# Mutating a minibinder against a winged helix-turn-helix regulator

The target was a winged helix-turn-helix transcriptional regulator from Actinomycetes, possibly one domain of the full protein.

Target sequence: MKLLSRSAAEAYASWFRCVADPTRLQVLHALACELRPMRVGEVAEAVGIAQSTASVHLQRLLDDEFVLVDRSGTASWYLVNAACLEQFPQAADQVMGTLVGSIPLPDAEVEAPWHCRAEAMTTPL

The starting design was a helical minibinder of 65 residues.

Starting sequence: MHIFKVVLKQVKRKAKEEGNKRALRVIKKLEKEPSFENATLLQQLYVMLLTPEGRKKIPEIEKRA

Folding the sequences together gives this model.
């Protein structure tokens, strides 16, 4: 039996900690369902929470790259990170591989899958 | 537009990896006009590329582009 590498486990645990909040899951889900840039007020309305609460959760999601932001003018626009829509479910499948089939464990040399190509995306213009 | 640039880069990579020529045509049309509307379409295209069922919907988005 080949165990999940320590580095992959640390990366996956970080991702799971980010979404381990019911309100933050609802915020993420609202963005994932709409698949378009949304302002804080739109997110707050969709989830039924105060704008200040939505802003805190959006910042937390942004910090772990679950969402992208565009800060132009007087507004911030948030969009779910599409690479995370692909990669995050794979992390859960890999942890549970013996329950859902023969999903290969990542090699220890592979960067955490969650970096969603974010390093390429964090270079400012 | 930061969001547009990120989504464009992501969907281009995915479409090339999948060898999806129709998706590449859609991307070529949309990249000419950066906007939140076109970023939305590009992200919808990315999601469509993730499953065989989604890929069946790509001709519909091509007509909208």
């Amino acid at each position: 039996m080949k165990l999940l590498s320590r580095s992959a486990a640390e990366a996956y645990a970080s991702w799971f900690r980010c979404v381990a909040d019911p309100t933050r899951l609802q915020v993420l889900h609202a963005l994932a369902c709409e698949l378009r840039p949304m302002r804080v007020g739109e997110v707050a309305e969709a989830v039924g929470i105060a704008q200040s609460t939505a802003s805190v959760h959006l910042q937390r999601l942004l910090d772990d790259e679950f969402v992208l932001v565009d800060r132009s003018g007087t507004a911030s626009w948030y969009l779910v990170n599409a690479a995370c829509l692909e990669q995050f479910p794979q992390a859960a499948d890999q942890v549970m591989g013996t329950l859902v089939g023969s999903i290969p464990l990542p090699d220890a040399e592979v960067e955490a899958p969650w970096h969603c190509r974010a390093e390429a995306m964090t270079t400012p213009l | 537009m930061h969001i547009f640039k990120v989504v464009l880069k992501q969907v281009k990579r995915k479409a090339k990896e999948e060898g999806n020529k129709r998706a590449l045509r859609v991307i070529k049309k949309l990249e000419k006009e950066p906007s939140f509307e076109n970023a939305t379409l590009l992200q919808q295209l990315y999601v469509m590329l993730l499953t065989p069922e989604g890929r069946k919907k790509i001709p519909e988005i091509e007509k909208r582009a």

The site on the target ran from a loop (Leu35, Arg36, Pro37), across strands (Leu68 to Asp70, Trp77 to Leu79), to Asn81 and the helix carrying Ala82, Ala83 and Glu86. The binder faced it with helices 1 and 3.

All structures and binding effects here were estimated by computer modelling, and none was measured. Each variant was compared with the parent, the best design up to that point. Mutations always refer to the binder.

## Phe36→Leu + Leu50→Glu

The predicted outcome of Phe36→Leu + Leu50→Glu was a loss of binding. In helix 3, Leu36 kept the ring's contacts with target Pro37 and Trp77 but no longer reached Asp70. Glu50 put a negative charge beside target Glu86, where leucine had rested. The pose shifted, and binder His2 lost its backbone hydrogen bond to target Asp70. Charge repulsion was a plausible cause, although neither mutation was tested alone.

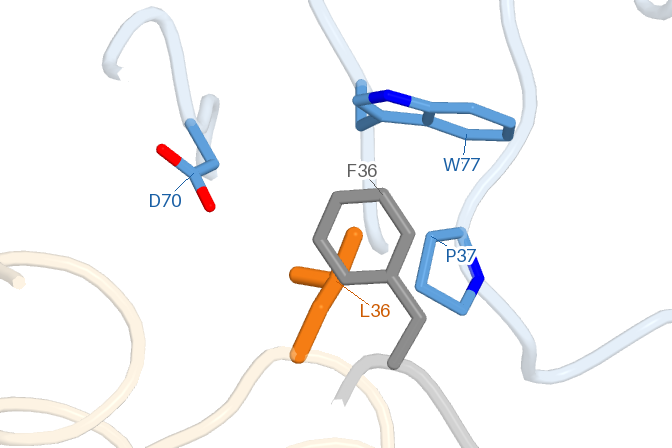
Phe36→Leu near target Pro37, Asp70 and Trp77, with the old side chain gray, the new one orange and target residues blue. Each close-up shows one of several predicted models, with close polar atoms joined by dashes; some don't hold up in repeat predictions, and the text doesn't count them.

## Gln10→Lys

In our computational screen, Gln10→Lys was predicted to weaken binding greatly. The glutamine, in helix 1, had hydrogen-bonded to target Asn81, whereas the variant could not be placed reliably on the target. An amide both donates and accepts hydrogen bonds, so the longer, charged lysine, which only donates, may have been a poor substitute.

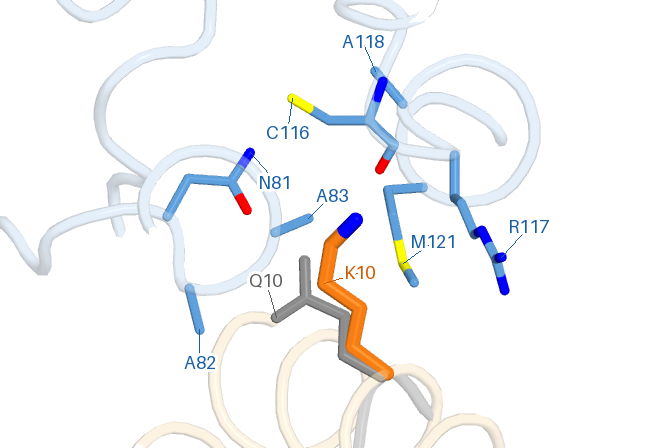
Gln10→Lys laid onto the parent's pose, near target Asn81, Ala82 and Ala83.

## Gln43→Asn + Leu50→Phe

The Gln43→Asn + Leu50→Phe substitutions sharply reduced predicted affinity. Gln43 had lain against target Leu35, Leu79 and Ala82 and hydrogen-bonded to the backbone of Val80 and Ala82, while Leu50 had touched Glu86. No trustworthy complex emerged, leaving it unclear whether the shorter amide or the bulkier ring was responsible.

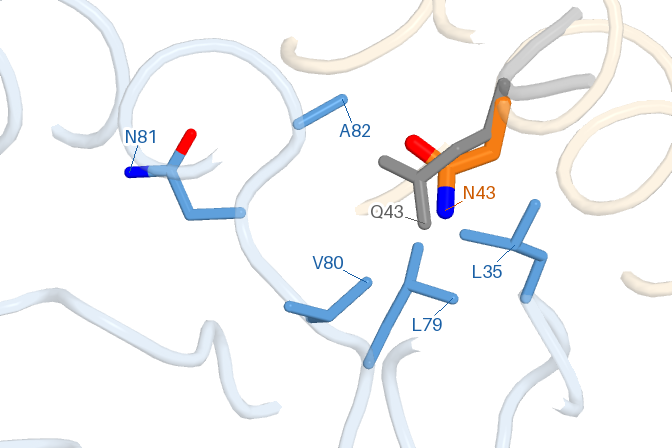
Gln43→Asn with target Leu35 and Leu79 through Ala82.

## Ala39→Thr + Tyr46→Phe

The modelled outcome of Ala39→Thr + Tyr46→Phe was a gain in binding. In helix 3, Thr39 grazed target Leu79, where alanine had made no lasting contact. Tyr46 had touched target Ala82 and Ala83 and hydrogen-bonded to Glu86; Phe46, lacking the hydroxyl, lay against Ala82 and Glu86 in a shifted pose. That hydrogen bond appeared dispensable, though the gain could not be assigned to either mutation. This variant became the parent.

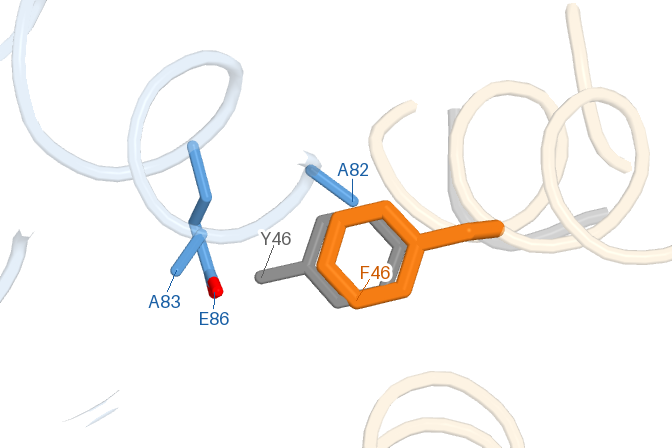
Tyr46→Phe beside target Ala82, Ala83 and Glu86.

## Lys14→His

Lys14→His was predicted to weaken binding. The lysine had formed a salt bridge from helix 1 to target Glu86, which histidine only brushed. Being shorter and mostly uncharged, histidine probably could not sustain that pairing.

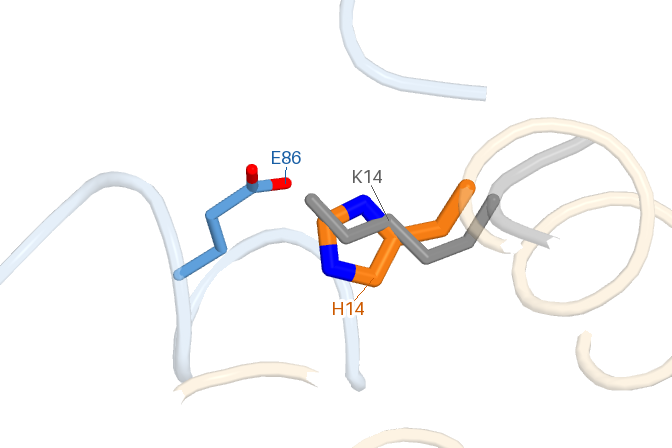
Lys14→His opposite target Glu86.

## Lys9→Met

The Lys9→Met substitution was neutral with respect to predicted affinity. Lys9, in helix 1, had no stable partner. Methionine reached Glu119 in the target's tail, but a nonpolar side chain presumably gained little from an acidic neighbour. The parent was kept.

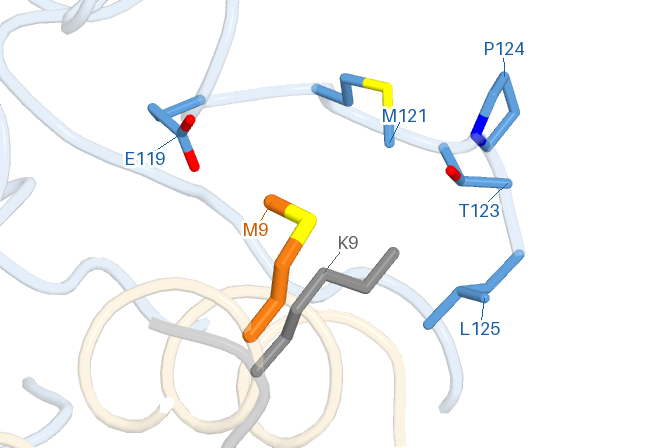
Lys9→Met near target Glu119, Met121 and Thr123 through Leu125.

## Arg13→Asn

The computed outcome of Arg13→Asn was no real change in binding. The pose moved, but neither residue at this helix 1 position held a persistent target contact, so there was apparently little to lose.

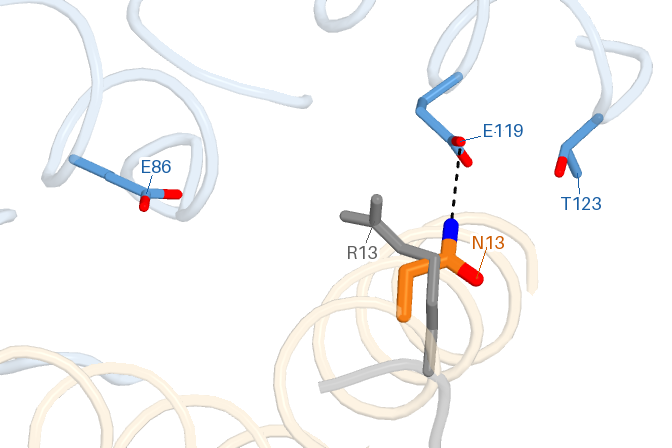
Arg13→Asn with target Glu86, Glu119 and Thr123.

## Lys14→Arg + Gln43→Glu

Our screen predicted that Lys14→Arg + Gln43→Glu would leave binding essentially unchanged. Arg14 preserved the salt bridge to target Glu86, as a long, positive side chain could be expected to do. Glu43 still lay against target Leu35, Leu79 and Ala82 but lost the hydrogen bond to the Val80 backbone. That bond seemed to matter little, unless the arginine masked its loss.

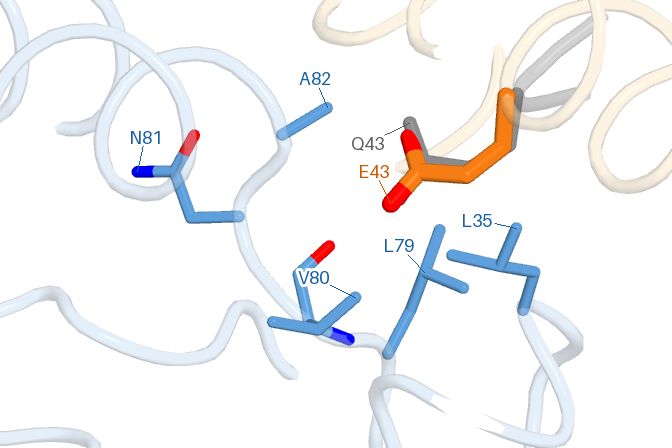
Gln43→Glu among target Leu35 and Leu79 through Ala82.

## Ile3→Met + Met48→Ala

The Ile3→Met + Met48→Ala substitutions enhanced predicted affinity. Early in helix 1, Ile3 had contacted target Pro37, Leu68, Val69 and Asp70, with a backbone hydrogen bond to Asp70. Met3 retained all of this and extended to Tyr78 and Leu79. Position 48, in helix 3, engaged the target in neither form. The reach of flexible methionine across this largely hydrophobic patch was the likelier explanation, though it was not isolated. Both mutations were carried forward.

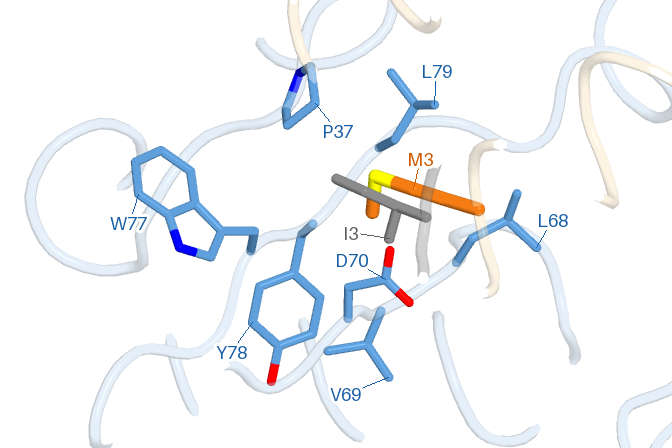
Ile3→Met against target Pro37, Leu68 through Asp70 and Trp77 through Leu79.

## His2→Lys + Met3→Ile

The predicted result of His2→Lys + Met3→Ile was a loss of binding. Ile3 touched only target Pro37 and Asp70, and Lys2 made just a glancing contact with Asp70. Both positions lost their backbone hydrogen bonds to that aspartate, suggesting that the start of helix 1 had come loose despite lysine's complementary charge.

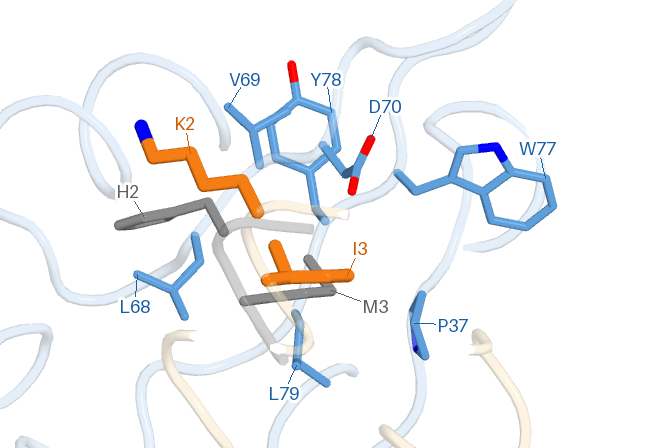
Met3→Ile and His2→Lys near target Pro37, Leu68, Asp70 and Leu79.

## Arg13→Phe

Arg13→Phe was predicted to leave binding about the same. The ring skimmed target Glu111, where arginine had no consistent partner, and binder Phe46 lost contact with target Glu86. Position 13 again seemed peripheral.

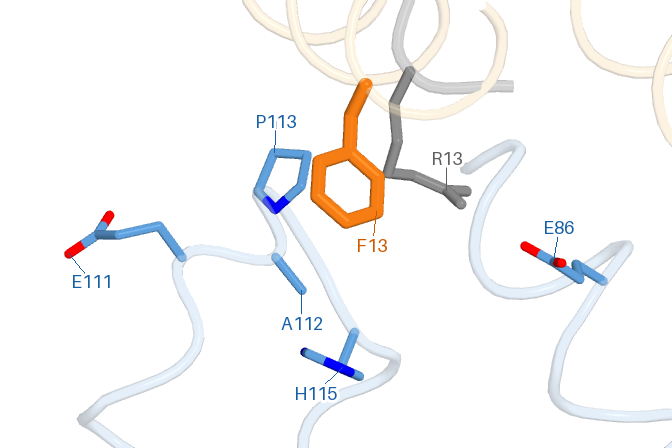
Arg13→Phe with target Glu86, Glu111, Pro113 and His115.

## Gln43→Val

The Gln43→Val substitution enhanced modelled affinity. Valine kept the contact with target Leu35 but gave up Leu79, Ala82 and the hydrogen bond to the Val80 backbone. The contacts alone did not explain the gain. Possibly a small nonpolar group suited these hydrophobic surroundings better than an amide that had to shed its water. This variant became the parent.

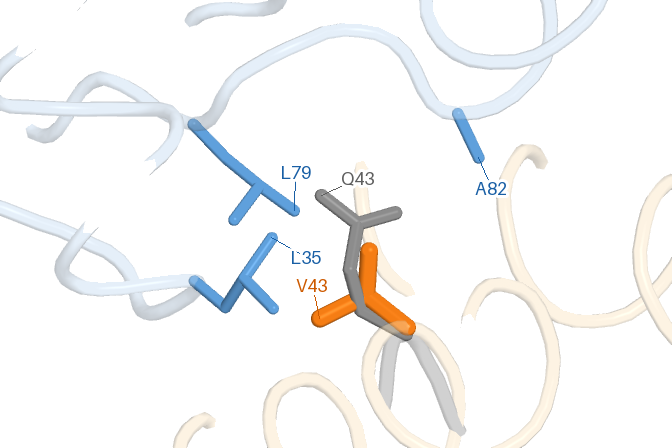
Gln43→Val near target Leu35, Leu79 and Ala82, with the old binder laid onto the new pose.

## Thr40→Val + Thr51→Ile

The computed outcome of Thr40→Val + Thr51→Ile was a loss of binding. Val40, in helix 3, lay against target Arg36 as threonine had, and loop position 51 still had no stable partner. Binder Val43 even gained contact with target Leu79. Both mutations removed a hydroxyl, but the contacts offered no reason for the decline.

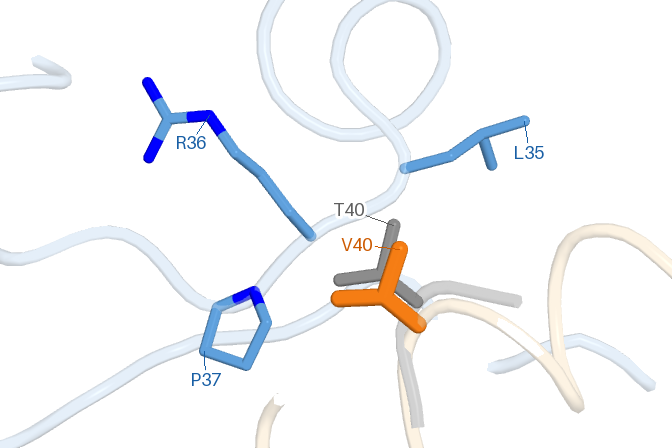
Thr40→Val beside target Leu35, Arg36 and Pro37.

## Val6→Phe + Phe36→Tyr

In our screen, Val6→Phe + Phe36→Tyr was predicted to weaken binding. Phe6, in helix 1, stayed on target Leu68 and also reached Glu119. Tyr36 kept target Pro37 and Trp77 and added a hydrogen bond to Asp70, while binder Met3 lost its backbone bond to that same residue. Either larger side chain might have disturbed the seating of helix 1.

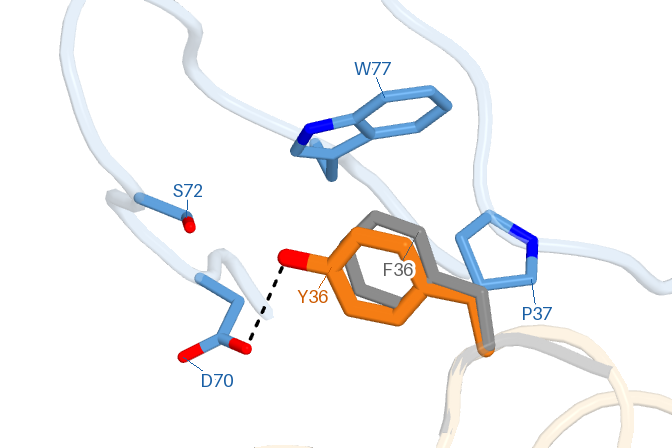
Phe36→Tyr near target Pro37, Asp70, Ser72 and Trp77, with the old binder laid onto the new pose.

## Phe36→Gln

The Phe36→Gln substitution was neutral with respect to computed affinity. Glutamine rested on target Pro37 and Trp77 just as phenylalanine had, suggesting that this surface did not require an aromatic partner. Phe36 was retained.

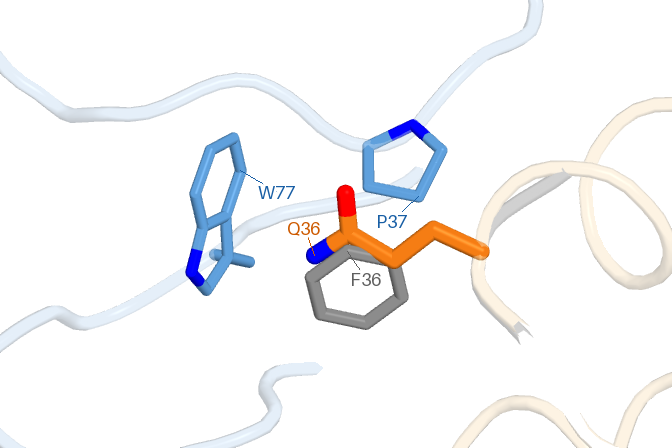
Phe36→Gln against target Pro37 and Trp77, with the old binder laid onto the new pose.

## Phe46→His

The predicted outcome of Phe46→His was no real change in binding. Histidine stayed on target Ala82 and hydrogen-bonded to Glu86, but the pose shifted and binder His2 lost its backbone bond to target Asp70. The gain and loss may have cancelled, and the parent was kept.

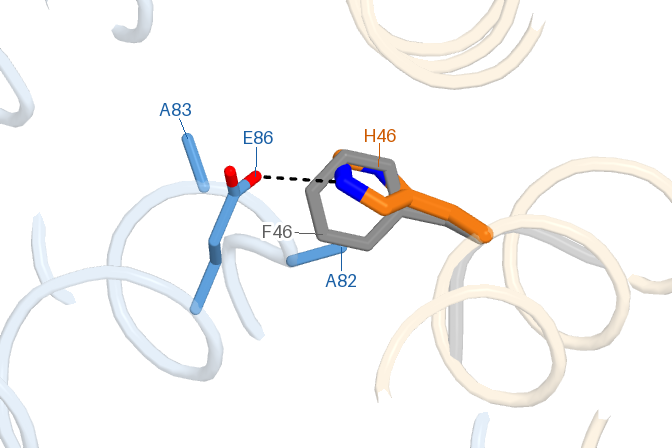
Phe46→His near target Ala82, Ala83 and Glu86, with the old binder laid onto the new pose.

## Met3→Leu + Phe46→Leu

Met3→Leu + Phe46→Leu was predicted to weaken binding severely. Leu3 covered much the same patch as methionine, exchanging target Tyr78 for Trp77, but lost the backbone hydrogen bond to Asp70. Leu46 touched target Ala82 and no longer Glu86. Branched leucine may have fitted poorly at either end of the interface, or at both.

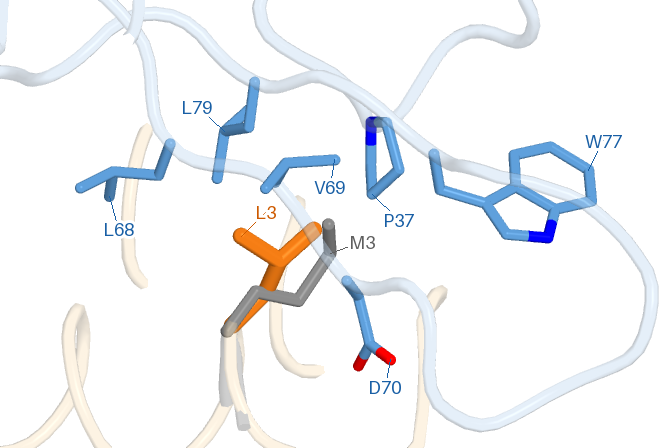
Met3→Leu near target Pro37, Asp70, Trp77 and Leu79, with the old binder laid onto the new pose.

## Glu53→Asp

The Glu53→Asp substitution had no appreciable effect on predicted affinity. This helix 4 position lay away from the target before and after, and the charge was conserved.

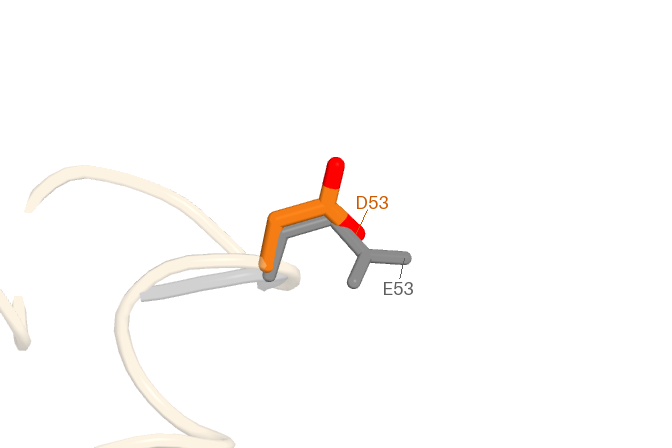
Glu53→Asp with the old binder laid onto the new pose and no target residue close enough to draw.

## Met1→Phe + Phe46→Lys

The modelled outcome of Met1→Phe + Phe46→Lys was a loss of binding. At the N-terminus, both residues only grazed target Asp70. Lys46 contacted target Ala82, hydrogen-bonded to its backbone and formed a salt bridge with Glu86. These polar gains may not have made up for the missing ring, although Phe1 could also have contributed.

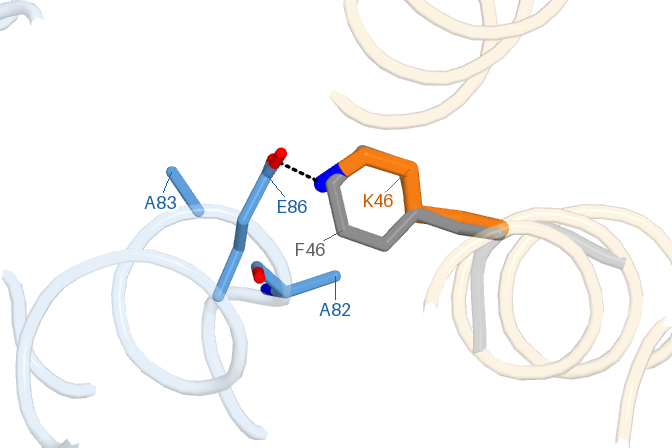
Phe46→Lys near target Ala82, Ala83 and Glu86, with the old binder laid onto the new pose.

## The resulting design

The best design carried Ile3→Met + Ala39→Thr + Gln43→Val + Tyr46→Phe + Met48→Ala. It was predicted to bind far better than the starting design, with a confidently modelled interface.

Final sequence: MHMFKVVLKQVKRKAKEEGNKRALRVIKKLEKEPSFENTTLLVQLFVALLTPEGRKKIPEIEKRA

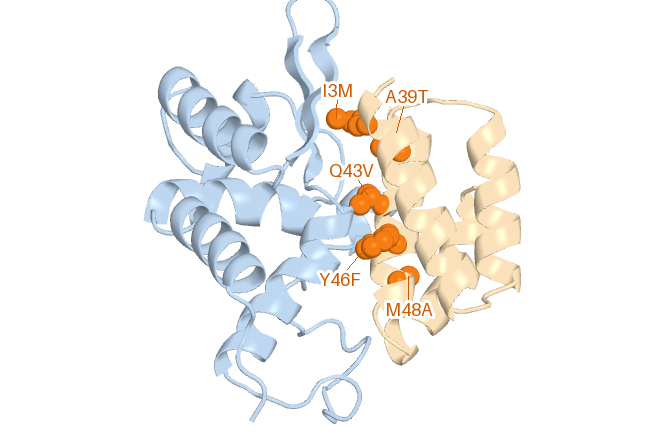
The final complex, with the target pale blue, the binder pale orange and side chains that differ from the start as orange spheres.

## What this target wants from a binder

In helix 1, the predictions favored methionine at position 3, spread over target Pro37, the strand residues around Leu68 and Leu79, with backbone hydrogen bonds from binder positions 2 and 3 to target Asp70. They also favored keeping Gln10 opposite target Asn81, and a long, positive side chain at position 14 for target Glu86. Lysine at 10 and histidine at 14 were each disfavored on their own.

In helix 3, they favored a small hydrophobic valine at position 43 against target Leu35, and a ring, phenylalanine or histidine, at 46 over target Ala82. Position 36 accepted phenylalanine or glutamine on target Pro37 and Trp77. Positions 9, 13 and 53 tolerated the changes tried, although binder Arg13 paired with target Glu86 in the final model.

Paired mutations gave less certain warnings against an acid at position 50 beside target Glu86, leucine or lysine at 46, and extra bulk at 6 or 36. Added hydrogen bonds and salt bridges did not by themselves ensure better predicted binding, and every variant that lost the backbone bond from position 3 to target Asp70 fared worse.